An antibody Fv against a PadR family regulator

The starting design is an antibody Fv set against a largely helical face of a PadR family transcriptional regulator from Actinomycetota. The structures here are modelled, and every effect on binding is a prediction drawn from them.

Target: MVTPQMLKGVLPIVVLWSLADEDAYGYAILRKLRDAGFGGVGDASVYGTLQRHHDAGFVTSYLGDGGQGPARRYYTLTPSGRLALEHARHDWHALVRAVSAVVPAAEGQIA

Starting Fv: VH: EVQLVQSGAEVKKPGESLRISCKGSGYTDTRYYDEWVRQMPGKGLEWMGDIYPSNGRTNYSPSFQGHVTISADKSISTAYLQWSSLKASDTAMYYCARFAVSSSSTEYYWGQGTLVTVSS VL: DIVMTQTPLSLPVTPGEPASISCKSSQSLLNSMFNSSPLTWYLQKPGQSPQLLIYWVSIRFSGVPDRFSGSGSGTDFTLKISRVEAEDVGVYYCQNNLNHKFTFGQGTKLEIK

A model of the two together, with the target as the first chain:
Amino acid sequence: MVTPQMLKGVLPIVVLWSLADEDAYGYAILRKLRDAGFGGVGDASVYGTLQRHHDAGFVTSYLGDGGQGPARRYYTLTPSGRLALEHARHDWHALVRAVSAVVPAAEGQIA
Amino acid sequence: EVQLVQSGAEVKKPGESLRISCKGSGYTDTRYYDEWVRQMPGKGLEWMGDIYPSNGRTNYSPSFQGHVTISADKSISTAYLQWSSLKASDTAMYYCARFAVSSSSTEYYWGQGTLVTVSS
Amino acid sequence: DIVMTQTPLSLPVTPGEPASISCKSSQSLLNSMFNSSPLTWYLQKPGQSPQLLIYWVSIRFSGVPDRFSGSGSGTDFTLKISRVEAEDVGVYYCQNNLNHKFTFGQGTKLEIK
Repeated sequence: MVTPQMLKGVLPIVVLWSLADEDAYGYAILRKLRDAGFGGVGDASVYGTLQRHHDAGFVTSYLGDGGQGPARRYYTLTPSGRLALEHARHDWHALVRAVSAVVPAAEGQIA
Repeated sequence: EVQLVQSGAEVKKPGESLRISCKGSGYTDTRYYDEWVRQMPGKGLEWMGDIYPSNGRTNYSPSFQGHVTISADKSISTAYLQWSSLKASDTAMYYCARFAVSSSSTEYYWGQGTLVTVSS
Repeated sequence: DIVMTQTPLSLPVTPGEPASISCKSSQSLLNSMFNSSPLTWYLQKPGQSPQLLIYWVSIRFSGVPDRFSGSGSGTDFTLKISRVEAEDVGVYYCQNNLNHKFTFGQGTKLEIK
């Protein structure tokens, strides 16, 4: 449903929020986004966004328990990253308002 | 309905240990950061450090690294600030603050402060 | 490592008049991910704990009156009060939230004259 072109504009927001409730390794984040309707999202986009969040000081990583397999790299929000969740939410709602002001409601709308 | 309540004022001598507390009420979620802020008499605010009780991770200001210990007991929604050996320069008001942003909540609160007086 | 410098340190204001407080950081707080800066403003009223006013430069926290506004980018930030009221008396602090080492400015004491 969500195309890769649409995703590019919101990827920083959804990747950050994918860590809000628990730490996760990269493939788990990818699966979470795909299950939410971002079926076009690829590994490179998710890992690249994680790296940019890391460079901005919002995300860090550690090696954690991978169950029976090798250790996995988990990503976690820094204190700055957790505070950035609010800004990301604010930006999302601002985007929704702006798009809705231009794109009319579906049924019954005549432009 | 959500409050941060800090432990009472303390009068101590240099070299003594101390642990002060900051307890939240009305919380069941552990996805929050607790931070500690010092305010020396007549001075401004100084960030000391924080803790994420869900996993116990701490971050310290370089000025306080090694001087204080921040800890938490998430089962009772409580954070602690601890000195193993107080100095007279530790005389100050200490505030805790809690911020939580998650899918279920957005919270930002300050405790009432704990006055610590260290004098010989 | 980021130093936050506030001016003025003391700000006497006549009730009903505007007030403006400057906060400068020793390095840019601009964030490439969101094209904004993690800069927060607090008010500490006499005898009280600090309270959050504005975060991310310009976003008012819930319950904060709209006479408070924030602006700025990079290294230069401003808090404005369009009409000062008696209840606005206290010390205003800016805070850098970049890189999870949060540093405060030295404070600006706002007083009614």

Heavy and light chain residues carry H: and L:, numbered sequentially along each chain, and target residues have no prefix. CDR-H3 and CDR-L3 meet the helix beginning at P79, while H:Y33 covers the approach to it, hydrogen bonding to the L77 backbone. From CDR-L1, L:M33 and L:F34 reach a patch around H53 and F58, with L:W56 of CDR-L2 alongside. This design is our initial baseline.

The mutant H:D50->Y/L:S36->V is predicted to bind more weakly. The tyrosine in CDR-H2 rests on P79, which the aspartate only grazed, but L:H100 loses that proline, perhaps displaced. The valine meets H87 much as serine did.

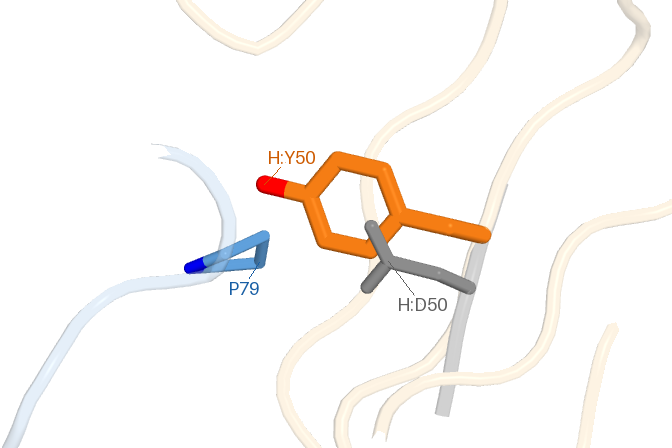
H:D50->Y beside P79, with the old side chain gray, the new one orange and the target blue. The close-ups each come from a single predicted structure, whose polar contacts are dashed; the text follows the consensus of the predictions, so the two can differ.

H:Y52->P/L:W56->F leaves predicted binding about the same. Proline gives up the tyrosine's hydrogen bond to R82, while neighbouring CDR-H2 residues pick up Y62. The phenylalanine keeps the tryptophan's partners F58, A84 and H87 and adds L83, so a smaller ring seems adequate.

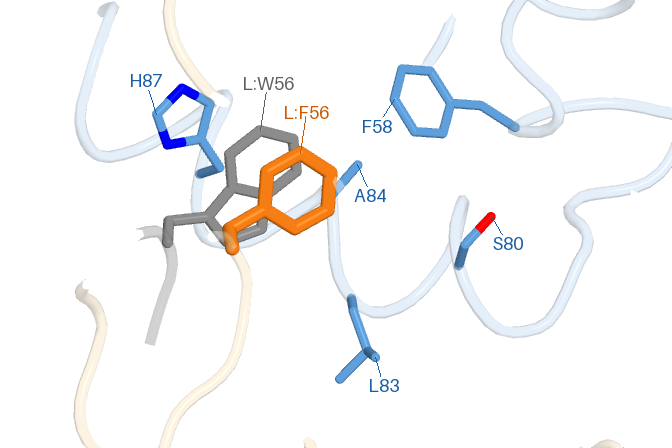
L:W56->F with F58, L83, A84 and H87.

With H:V101->T/L:F102->A, the prediction is weaker binding. Threonine in CDR-H3 stays by R82 and L85 but lets go of W17 and E86. Alanine in CDR-L3 is too short to replace the ring against P79 and L83, a plausible source of the loss.

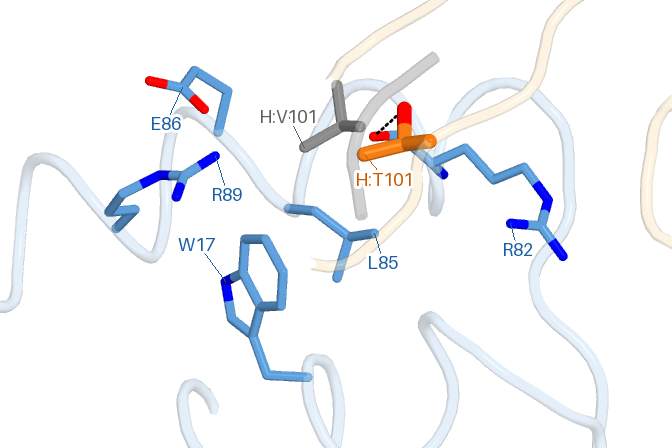
H:V101->T among W17, R82, L85 and E86.

H:F99->W/L:M33->Y is also expected to bind more weakly. The larger CDR-H3 ring still reaches only L83. Tyrosine hydrogen bonds to R52 but leaves H53 and F58, which the flexible methionine covered, and the salt bridge from H:R31 to D21 disappears.

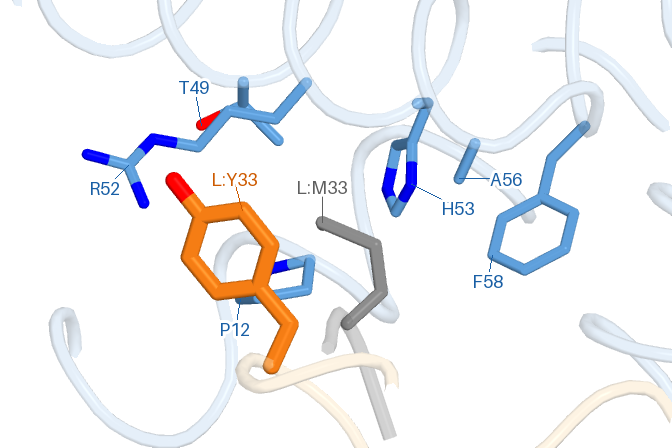
L:M33->Y near P12, R52, H53 and F58.

For H:Y33->S/L:F34->H, predicted binding weakens. Serine in CDR-H1 loses the L77 backbone bond and the broad cover over T78, P79 and R82. Histidine gains a hydrogen bond to H87 but withdraws from L16, H53 and A88. Both swaps sacrifice packing, so either could be responsible.

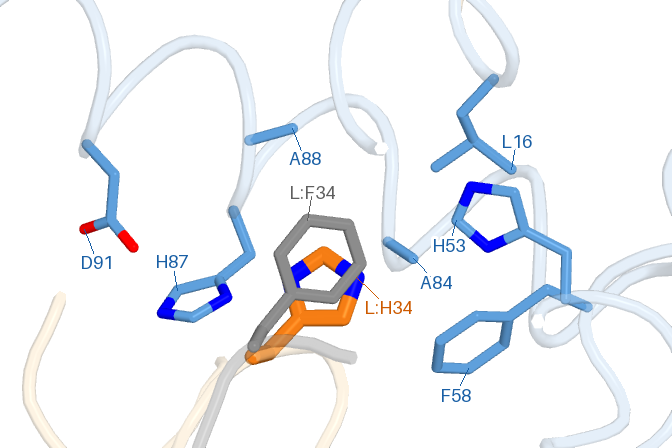
L:F34->H with L16, H53, F58, H87 and A88.

The mutant H:N59->I/L:F34->Y/L:I59->V is predicted to bind more weakly. The tyrosine hydrogen bonds to H53 and the P12 backbone, yet loses L16 and A88, hinting that polar bonds are a poor exchange for those nonpolar contacts. H:59 was marginal and now makes no lasting contact, while valine at L:59 retains H90.

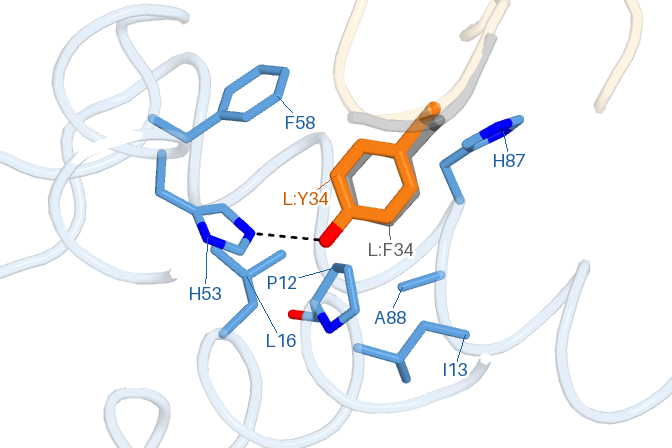
L:F34->Y among P12, L16, H53, F58 and A88.

H:Y33->G/L:N31->M/L:I59->K is predicted to bind far more weakly. Methionine adds A56 to its F58 contact, and lysine forms a salt bridge with D91 and a hydrogen bond to H87. Glycine, however, abandons nearly everything H:Y33 held, and the H:R31 salt bridge goes too. The missing ring is the likeliest cause, though it is not tested alone.

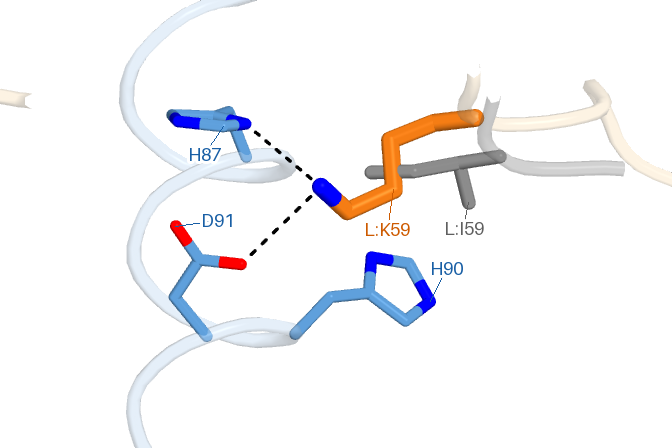
L:I59->K beside H87, H90 and D91.

Weaker binding is the prediction for H:N55->D/L:F34->L. The aspartate brings a negative charge close to D23, where repulsion is likely. Leucine keeps F58 and H87 but misses L16, H53 and A88, so being hydrophobic may not be enough at L:34.

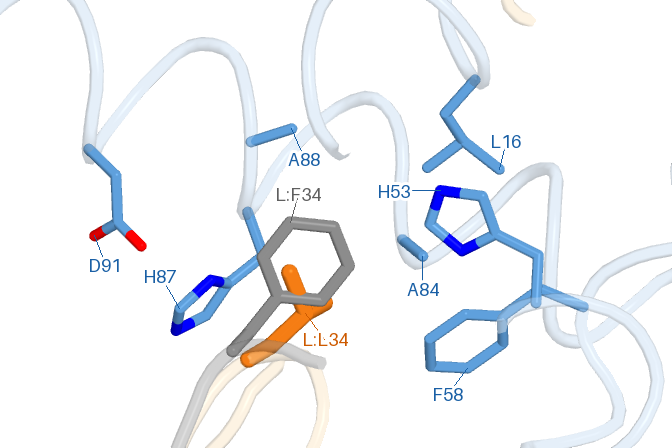
L:F34->L with L16, H53, F58, H87 and A88.

H:Y33->W/H:V101->T is predicted to bind more tightly and becomes the baseline. Tryptophan preserves the L77 backbone bond and the contacts with T78 and P79, and extends to T60. H:R31 trades its salt bridge for bonds to the L19 and A20 backbone. The threonine only brushes the target and also appeared in a weaker mutant, so the broader indole is the more plausible source of the gain.

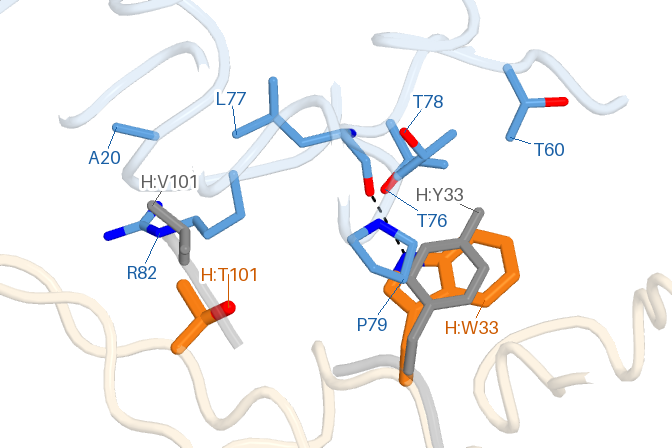
H:Y33->W/H:V101->T near A20, T60, L77, P79 and R82, with the old binder laid onto the new pose.

From this baseline, H:W33->F/L:W56->Q is expected to bind far more weakly. The complex cannot be modelled reliably, so we can only consider what is removed. Phenylalanine has no side-chain donor for the L77 backbone, and glutamine has no ring to lay against F58, L83, A84 and H87.

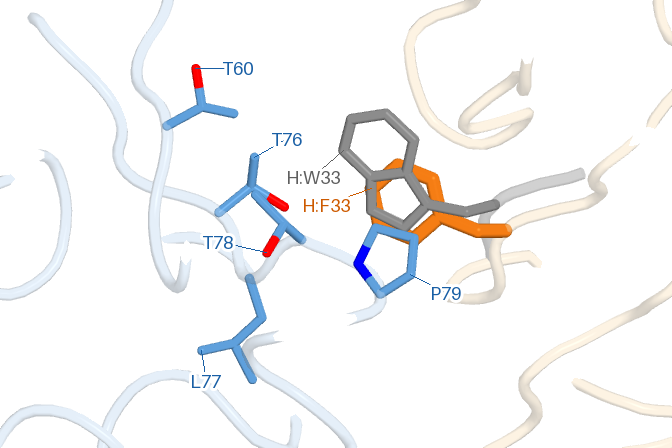
H:W33->F with T60, L77, T78 and P79.

The mutant H:R57->E/L:Y55->F/L:L98->K is predicted to bind more tightly, and all three swaps are carried forward. Glutamate in CDR-H2 keeps the arginine's hold on T60 but drops its bond to the S61 backbone. The framework phenylalanine meets L83 and E86 as tyrosine did, and L:98 remains at the fringe near A56. These contacts do not explain the gain.

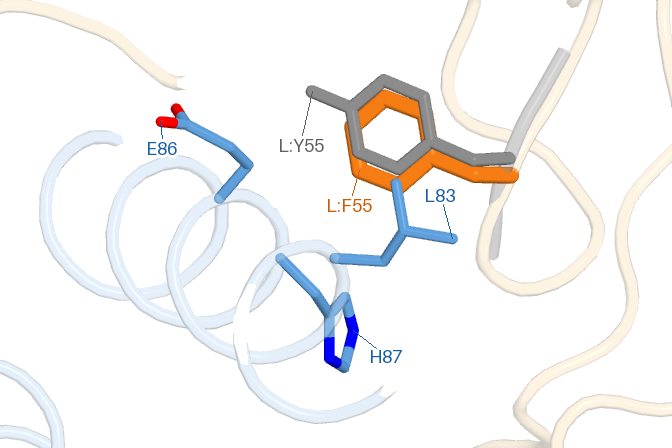
L:Y55->F against L83, E86 and H87.

With H:F99->L/L:F102->Y, predicted binding tightens, and both swaps join the baseline. Leucine releases L83 but keeps P79 and R82. Tyrosine retains the ring's contacts with P79 and S80 and adds a hydrogen bond to the S80 backbone. The smaller leucine may leave room for that hydroxyl, although the two effects cannot be separated.

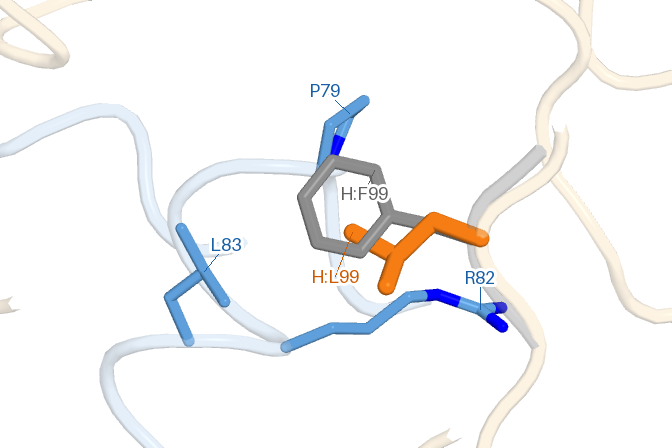
H:F99->L beside P79, R82 and L83.

H:T101->S/H:T106->H makes no real difference to predicted binding. Serine exchanges L85 for hydrogen bonds with R82 and E86, and histidine takes over the threonine's bond to E86. H:W33 meanwhile slips off R82, so gains and losses may cancel. The baseline stays.

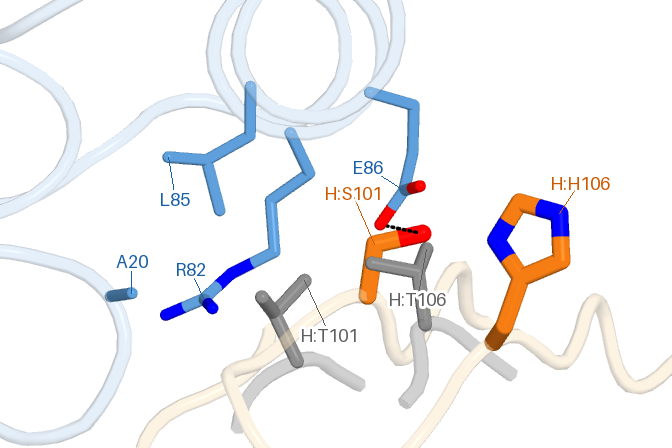
H:T101->S/H:T106->H near R82, L85 and E86.

L:M33->Q/L:T40->I is expected to bind about as well as the baseline and is not kept. Glutamine hydrogen bonds to R52 and H53 while losing F58, and isoleucine in CDR-L1 closes up on L83. A flexible polar chain seems tolerable at L:33, at least in this pairing.

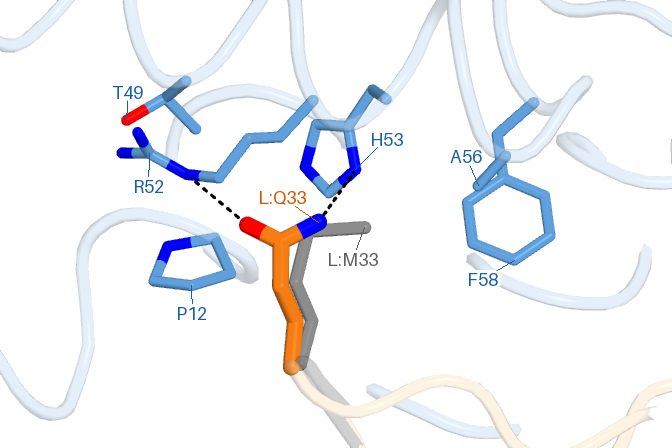
L:M33->Q with P12, R52, H53 and F58.

Predicted binding is essentially unchanged by H:Y32->H/L:S36->A. Before and after, these positions only skim R82 and H87 respectively, so there is probably little at stake. Neither swap is retained.

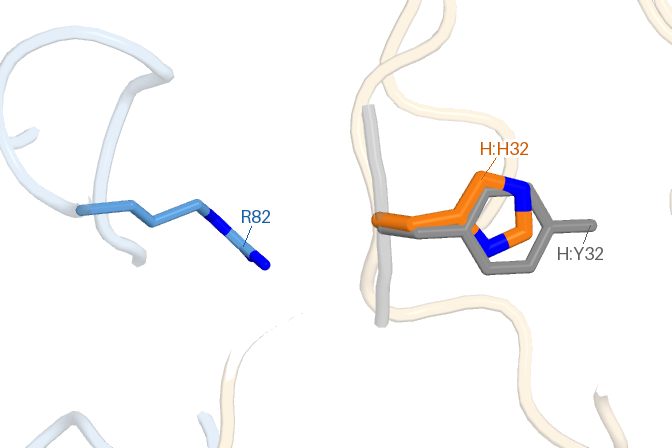
H:Y32->H beside R82.

The mutant H:S102->G/L:F34->I is predicted to bind far more weakly. Isoleucine keeps only F58 and H87, giving up P12, L16, H53 and A88. Glycine removes a marginal contact but may loosen CDR-H3, and H:R31 and H:W33 both lose their hold on R82. The lost ring is a strong suspect, given the other swaps at L:34.

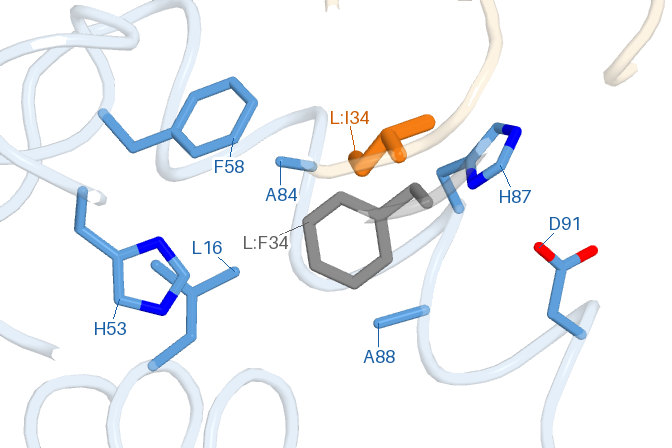
L:F34->I among L16, H53, F58, H87 and A88.

The best design is therefore the baseline carrying H:Y33->W/H:R57->E/H:F99->L/H:V101->T/L:Y55->F/L:L98->K/L:F102->Y. Its interface is modelled with confidence, and it is predicted to bind far more tightly than the start.

Final Fv: VH: EVQLVQSGAEVKKPGESLRISCKGSGYTDTRYWDEWVRQMPGKGLEWMGDIYPSNGETNYSPSFQGHVTISADKSISTAYLQWSSLKASDTAMYYCARLATSSSSTEYYWGQGTLVTVSS VL: DIVMTQTPLSLPVTPGEPASISCKSSQSLLNSMFNSSPLTWYLQKPGQSPQLLIFWVSIRFSGVPDRFSGSGSGTDFTLKISRVEAEDVGVYYCQNNKNHKYTFGQGTKLEIK

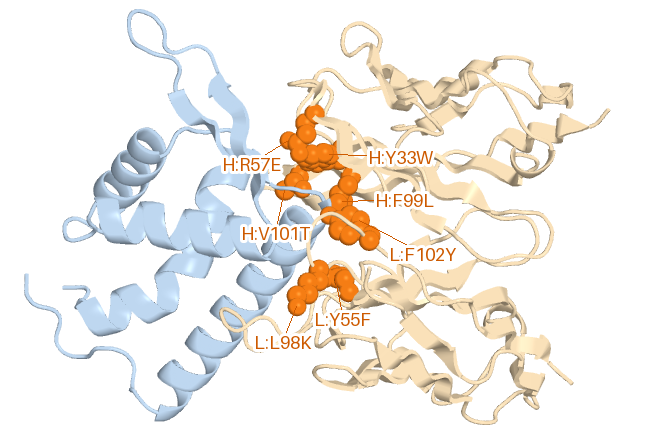
The final complex, with the target pale blue, the binder pale orange and side chains that differ from the start as orange spheres.

The predictions favor aromatic anchors at both ends of this site. H:33 wants a large ring with a hydrogen bond donor, preferably tryptophan, covering T78 and P79 and bonding to the L77 backbone. L:34 wants phenylalanine, reaching past F58 and H87 to L16 and A88. Every replacement there accompanies weaker predicted binding, though always alongside other swaps.

Between these anchors, the models favor an aromatic at L:56 against F58, A84 and H87, and leucine at H:99 paired with tyrosine at L:102 around P79 and S80. Polar residues at H:31, H:103 and H:106 suit the acidic D21 and E86. They argue against small side chains at H:33 or L:102 and, more tentatively, against extra bulk at H:99 or an acid beside D23. Above all, they discourage giving up an anchoring ring's packing for an added hydrogen bond or salt bridge.